Biochemist: The target is Pancreas/duodenum homeobox protein 1, from Thermodesulfobacteriota.

Target sequence: MDENWVKSLLPKERVNEFFEAFYFGEEPAYYLELGLREWKPEEGKIVLELRLSARPGKCLVCNLTSGLPPVLKKHPILNLKGIVEDVMKKLGNEYKLESWDLGWTEQLNHDLHVIPLIINVSKI

Starting binder: DYMLKGLNPSQKREALRIVRELRELVGDDGLSPRESLRIAREILRKMEALLDKIPSYKVKRRLGPVYSRIKRLILKYERRAAEEAARQ

Folding the sequences together gives this model.
Amino acid sequence: MDENWVKSLLPKERVNEFFEAFYFGEEPAYYLELGLREWKPEEGKIVLELRLSARPGKCLVCNLTSGLPPVLKKHPILNLKGIVEDVMKKLGNEYKLESWDLGWTEQLNHDLHVIPLIINVSKI
Amino acid sequence: DYMLKGLNPSQKREALRIVRELRELVGDDGLSPRESLRIAREILRKMEALLDKIPSYKVKRRLGPVYSRIKRLILKYERRAAEEAARQ
């Protein structure tokens, strides 16, 4: 699966619109990108990652990234449901969506936190 | 108003009701943080129900700023309610 295609599902412009709405004109402590963790639809699972990388001199923990999943899941600007729908279109008609959710924030290191976007599928 | 563009009449009424309830919540100096939190969470449930009725991303994203305001208020009231409980 092409990592660049996955990244394109969450364009920088959409992320910037989210930051403007949520942080009210203040620059957030992090960059936000979508990445690929796992592409195993025949095993029933695709996992994408919302990758939060610290901006220079910023602290992810201090910005409470552990509380972000409930903010992000249903946010109408990020449109994660639409991203999941685009993944399903890429898989094709032989797969159906069973469920999807965000996992909890994983603190990989001081400058990188990830929130898994878990997509459960089944073969028709 | 731009926020309302593309909404049907029922959706417009609900969006305006949500905005009014937010203004009343923010303007009510007599509420404890716990009471404010309860009201903010009810407003969030109404907003999420409204968003579920809007299939178009172009229409739905226009409610993004209001959605963000609700979420930020909830975070603020959660912090204040925790501080109040710690003083008890």

Structural biologist: Every structure and every effect on binding here comes from a computed assessment of the interface, not from measurement.

Biochemist: If we make p.Leu75Ala in the binder, do we lose predicted affinity?

Structural biologist: Yes, predicted affinity falls. Leu75, on binder helix 3, only grazes target Phe22, yet with alanine the binder cannot be placed reliably. That light hydrophobic contact may matter more than it appears to.

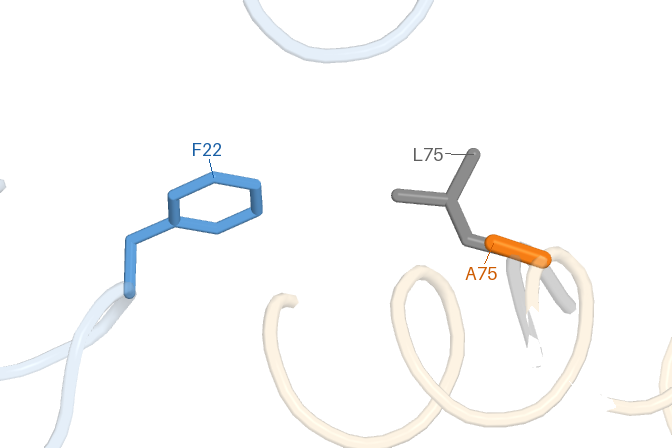
Binder change p.Leu75Ala near target Phe22, with the old side chain gray, the new one orange and the target blue. Only one of the repeated predictions is pictured each time, with dashes for its possible hydrogen bonds; the text counts only contacts that most of the models share.

Biochemist: Would you expect p.Leu75Phe to help this binder engage the target?

Structural biologist: No, it should hinder engagement greatly. No dependable binding arrangement emerges. Perhaps a rigid ring fits poorly where leucine brushes target Phe22.

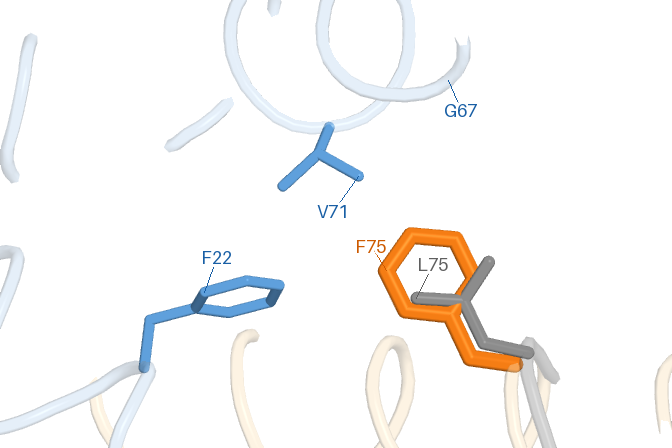
Binder change p.Leu75Phe with target Phe22, Gly67 and Val71.

Biochemist: Is the p.Ser68Asn variant an improvement over the working design?

Structural biologist: No, it's a large predicted step backward. Binder Ser68, on helix 3, sits against target Ala21 and Phe22 and hydrogen-bonds to target His75. Asparagine leaves the complex uncertain, possibly because this spot has room only for a small side chain.

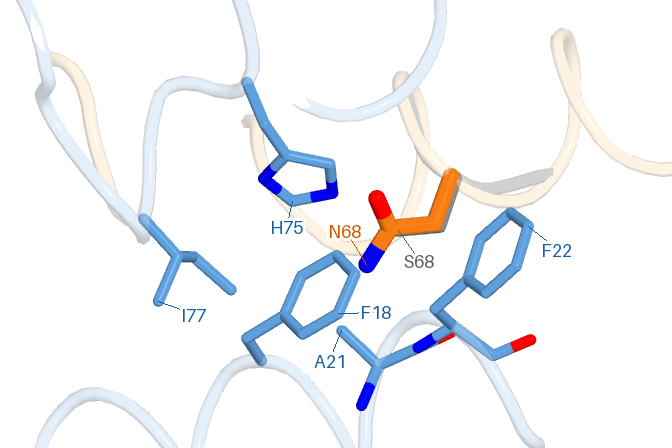
Binder change p.Ser68Asn, overlaid on the earlier pose, with target Ala21, Phe22 and His75.

Biochemist: Does p.Arg72Ala bring about stronger predicted binding?

Structural biologist: No, modelled binding weakens sharply. Arg72, on binder helix 3, lies against target Phe22 and hydrogen-bonds to its backbone. Alanine has neither the reach nor the donor group, which may be why no clear docking emerges.

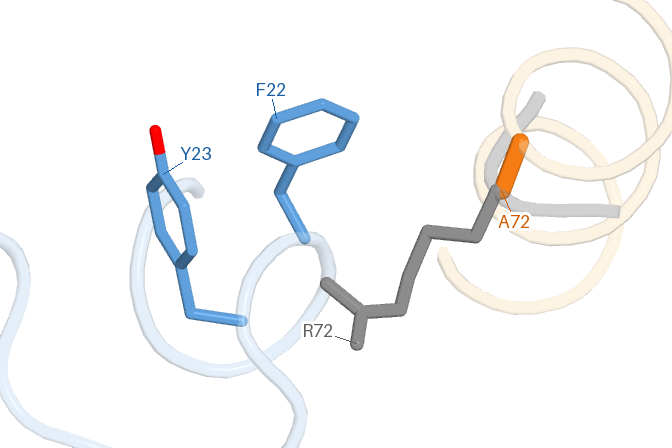
Binder change p.Arg72Ala with target Phe22 and Tyr23.

Biochemist: In which direction does p.Tyr67Gln push binding?

Structural biologist: Steeply downward, by prediction. Binder Tyr67, also on helix 3, rests against target Lys74, His75 and Pro76. With glutamine the placement becomes unreliable, suggesting that this stretch needs the broad face of a ring.

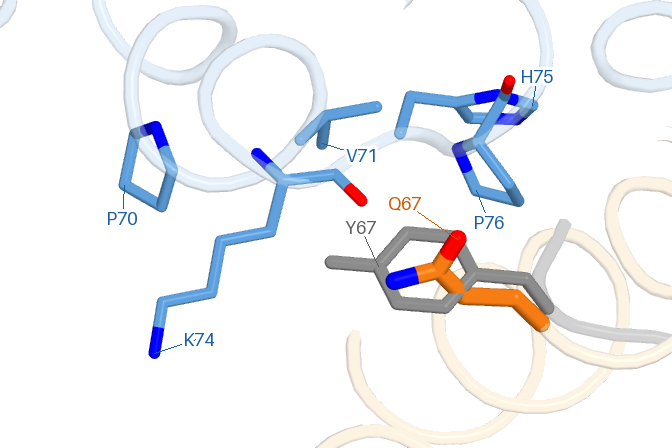
Binder change p.Tyr67Gln, overlaid on the earlier pose, with target Lys74, His75 and Pro76.

Biochemist: What would you expect p.Glu48His/p.Leu51Tyr to do to binding strength, if anything?

Structural biologist: Probably weaken it a great deal. On binder helix 2, Glu48 packs and forms a salt bridge with target Lys74, while Leu51 meets target Pro76. The design has no trustworthy bound position. Lost charge, added bulk or both could be responsible.

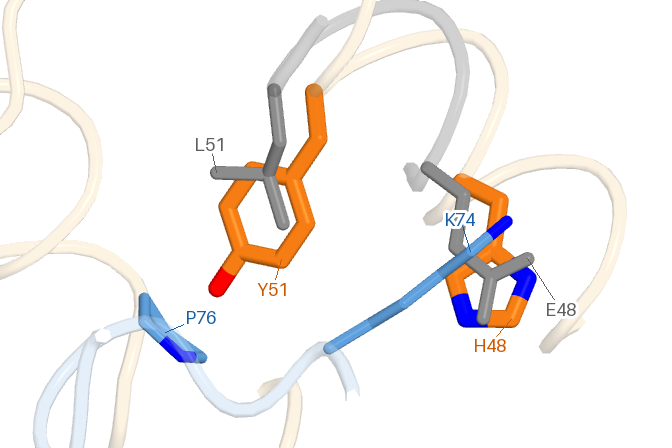
Binder changes p.Glu48His/p.Leu51Tyr with target Lys74 and Pro76.

Biochemist: If we make p.Leu51Tyr alone, do we lose predicted affinity?

Structural biologist: Yes, predicted affinity falls heavily, and the docking is again uncertain. Tyrosine is enough to do the damage, perhaps because it is too bulky for leucine's place against target Pro76. The effect of histidine at binder position 48 remains unknown.

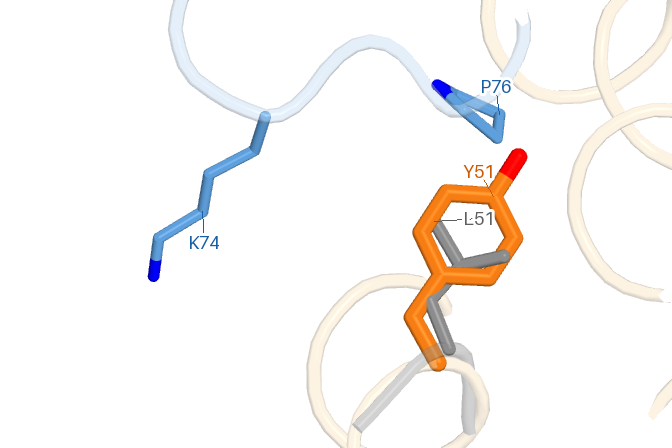
Binder change p.Leu51Tyr, overlaid on the earlier pose, with target Lys74 and Pro76.

Biochemist: Would you expect p.Lys60Arg to help the binder engage?

Structural biologist: Yes, it should help greatly, and it enters the working design. Lys60, on binder helix 3, leans on target Pro76, whereas arginine hydrogen-bonds to target Asn79. Its guanidinium group keeps the positive charge while offering more reach and more donors, which plausibly suits that amide.

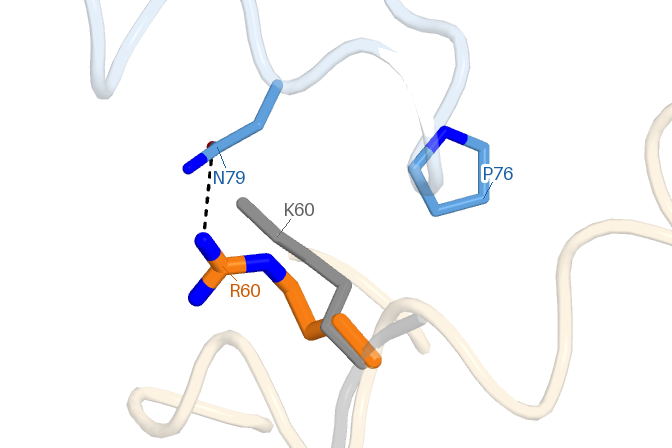
Binder change p.Lys60Arg with target Pro76 and Asn79.

Biochemist: Is p.Lys71Arg an improvement over that working design?

Structural biologist: Yes, a predicted improvement, and we carry it forward. Lys71, on binder helix 3, hydrogen-bonds to the backbone of target Pro70 and contacts target Val71. Arginine keeps both interactions and also packs against Pro70, so its flat end probably covers this nonpolar patch better.

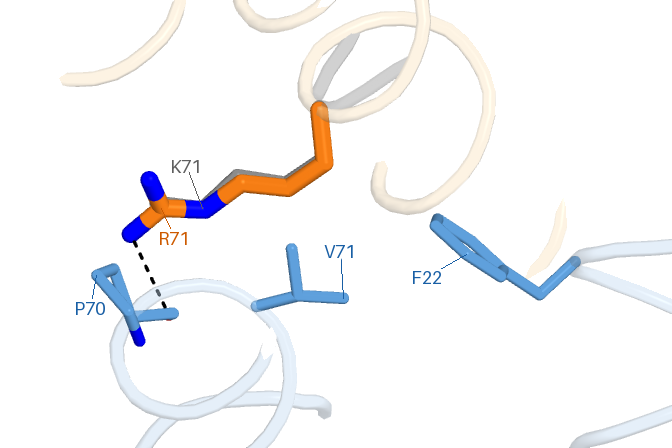
Binder change p.Lys71Arg with target Phe22, Pro70 and Val71.

Biochemist: Does p.Arg61Trp/p.Ser68Ile bring about stronger predicted binding than the working design's?

Structural biologist: No, computed binding weakens severely. Arg61, on binder helix 3, forms a salt bridge with target Glu17 and lies against target Ile77. The pair removes both that charge and the binder hydroxyl that bonds to target His75, and no convincing complex results. Neither change can be singled out.

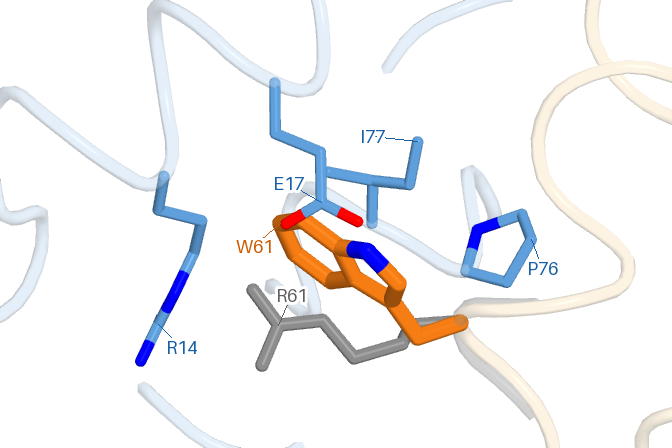
Binder change p.Arg61Trp, overlaid on the earlier pose, with target Arg14, Glu17, Pro76 and Ile77.

Biochemist: In which direction does p.Arg71Tyr push binding?

Structural biologist: Downward, in the prediction. Tyrosine still covers target Pro70 and Val71 but gives up the hydrogen bond to the Pro70 backbone. Its packing apparently doesn't make up for that loss.

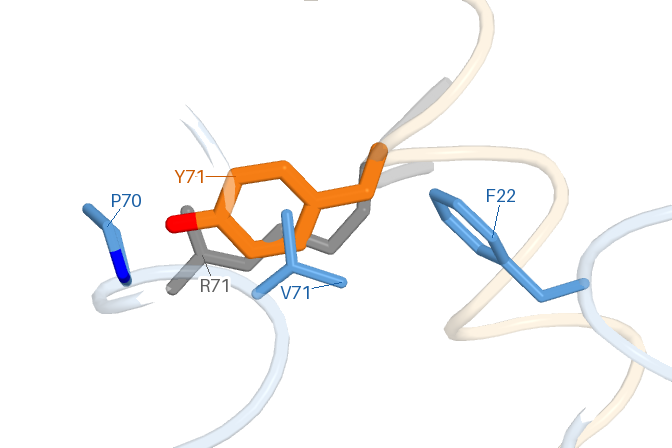
Binder change p.Arg71Tyr with target Phe22, Pro70 and Val71.

Biochemist: What would you expect p.Arg61Leu to do to binding strength?

Structural biologist: Probably weaken it drastically. The binder no longer has a well-defined place on the target. Leucine could in principle pack against target Ile77, but it cannot pair with target Glu17, which points to the salt bridge as important.

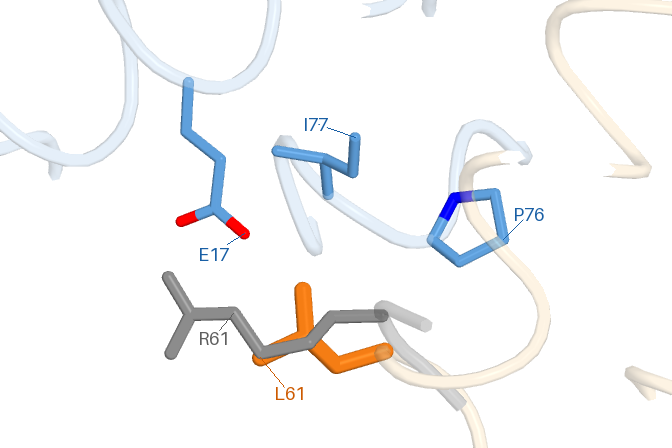
Binder change p.Arg61Leu with target Glu17, Pro76 and Ile77.

Biochemist: If we make p.Lys58Glu/p.Arg71Trp, do we lose predicted affinity?

Structural biologist: No, we are predicted to gain it, and both changes join the working design. Binder Trp71 lies on target Pro70 and Val71 without the backbone hydrogen bond, and binder Arg61 adds packing against target Glu17. Position 58, on binder helix 3, has no consistent target contact before or after. The broad indole ring is a tempting explanation, but the charge reversal could contribute indirectly, so the credit stays with the pair.

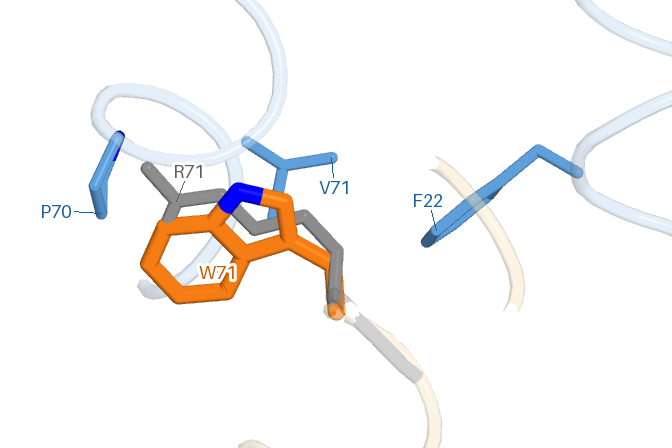
Binder change p.Arg71Trp with target Phe22, Pro70 and Val71.

Biochemist: Would you expect p.Gly64His to help engagement?

Structural biologist: No, it should hinder it badly. Gly64, on binder helix 3, just brushes target Ala21, His75, Pro76 and Ile77. Histidine packs against Ala21 and Ile77, and binder Asp52 gains a salt bridge to target Lys74. However, binder Arg61 loses its packing with target Glu17 and Ile77, as does binder Ser68 with target Ala21. The added bulk seems to displace its neighbours.

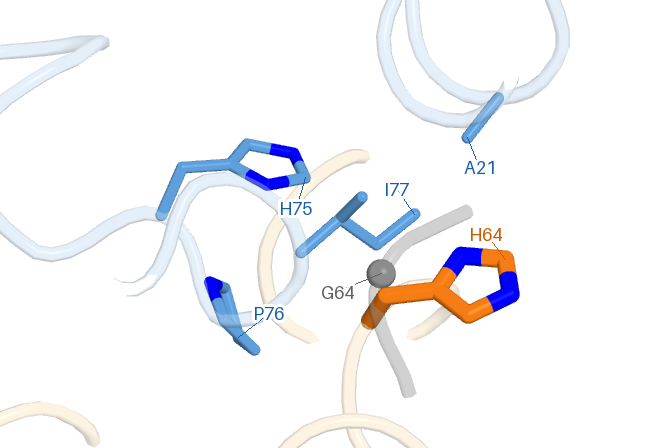
Binder change p.Gly64His with target Ala21, His75, Pro76 and Ile77.

Biochemist: Is the p.Glu48Ile/p.Leu75Arg design an improvement?

Structural biologist: No, it's predicted to be on par, so the working design stands. Binder Glu48 by now only packs against target Lys74, and isoleucine does likewise. Binder Arg75 settles against target Phe22 and hydrogen-bonds to the backbones of target Leu64 and Gly67, while binder Arg61 loses its packing with target Glu17. Gains and losses may cancel.

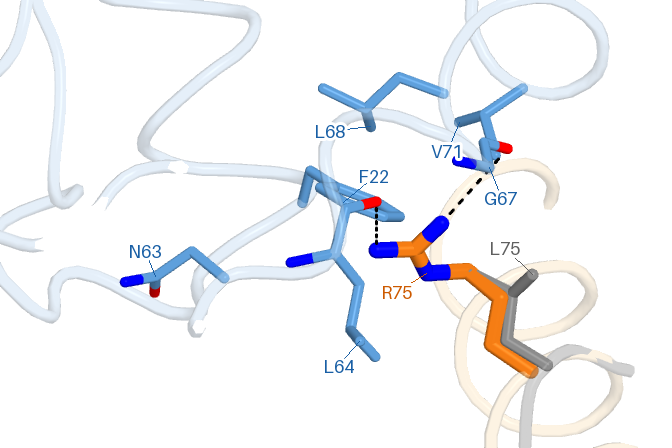
Binder change p.Leu75Arg with target Phe22, Leu64, Gly67 and Val71.

Biochemist: Does p.Arg61Met/p.Trp71Leu bring about stronger predicted binding?

Structural biologist: No, modelled binding is far weaker. Binder Met61 has no salt bridge and only skims target Glu17, Pro76 and Ile77. Binder Leu71 contacts target Phe22 and Val71 but leaves Pro70, and binder Tyr57 stops packing against target Ile77. Either change could be costly.

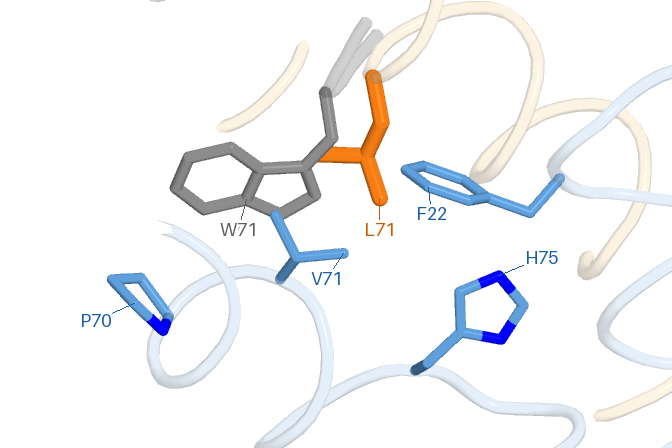
Binder change p.Trp71Leu with target Phe22, Pro70, Val71 and His75.

Biochemist: In which direction does p.Trp71Ile push binding?

Structural biologist: Far downward, as computed. Like leucine, isoleucine keeps target Val71 but trades Pro70 for Phe22, and binder Arg61 loses its packing with target Glu17. Hydrophobicity alone seems insufficient here; the side chain probably has to reach target Pro70.

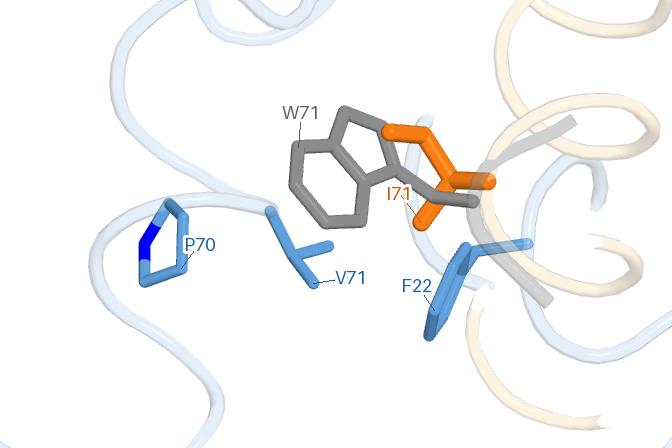
Binder change p.Trp71Ile with target Phe22, Pro70 and Val71.

Biochemist: Which design ranks highest overall?

Structural biologist: The one carrying p.Lys58Glu/p.Lys60Arg/p.Lys71Trp relative to the start. It is predicted to bind far better than the starting design, with a confidently modelled interface.

Its sequence: DYMLKGLNPSQKREALRIVRELRELVGDDGLSPRESLRIAREILRKMEALLDKIPSYEVRRRLGPVYSRIWRLILKYERRAAEEAARQ

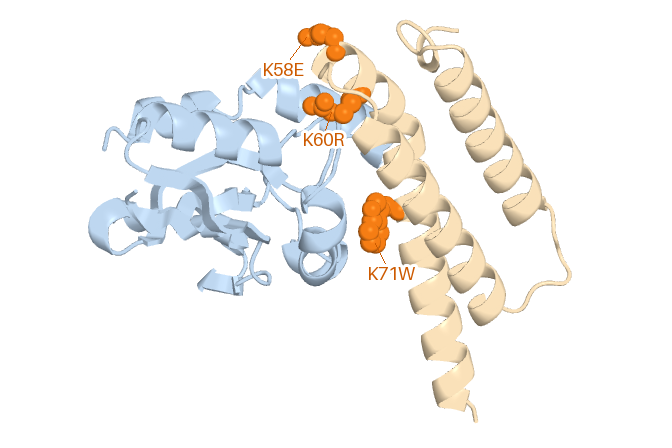
The whole final complex, with the target pale blue, the binder pale orange and side chains that differ from the start as orange spheres.

Biochemist: What does this target want from a binder?

Structural biologist: The predictions favor an interface carried by binder helix 3. On the target's helical side, they favor binder Arg61 paired with target Glu17, binder Pro65 against target Ala21, and binder Arg72 bonding to the backbone of target Phe22. The binder's small Ser68 fits beside them and bonds to target His75.

Along the target's loop, they favor aromatic rings: binder Tyr67 across target Lys74 to Pro76, and binder Tyr57 against target Ile77 and Asn79. Binder helix 2 adds Leu51 on target Pro76 and Glu48 on target Lys74, though that acid may be dispensable.

At binder position 71, they favor a large side chain covering target Pro70 and Val71. Arginine beats lysine and tyrosine, and tryptophan accompanied by binder Glu58 does best. They also favor arginine over lysine at binder position 60, although its hydrogen bond to target Asn79 is not among the final contacts, so that benefit is only partly explained.

They argue against bulkier residues at binder positions 51, 64 and 68, removing the arginines at 61 or 72, losing the ring at 67, short branched side chains at 71, and alanine or phenylalanine at 75.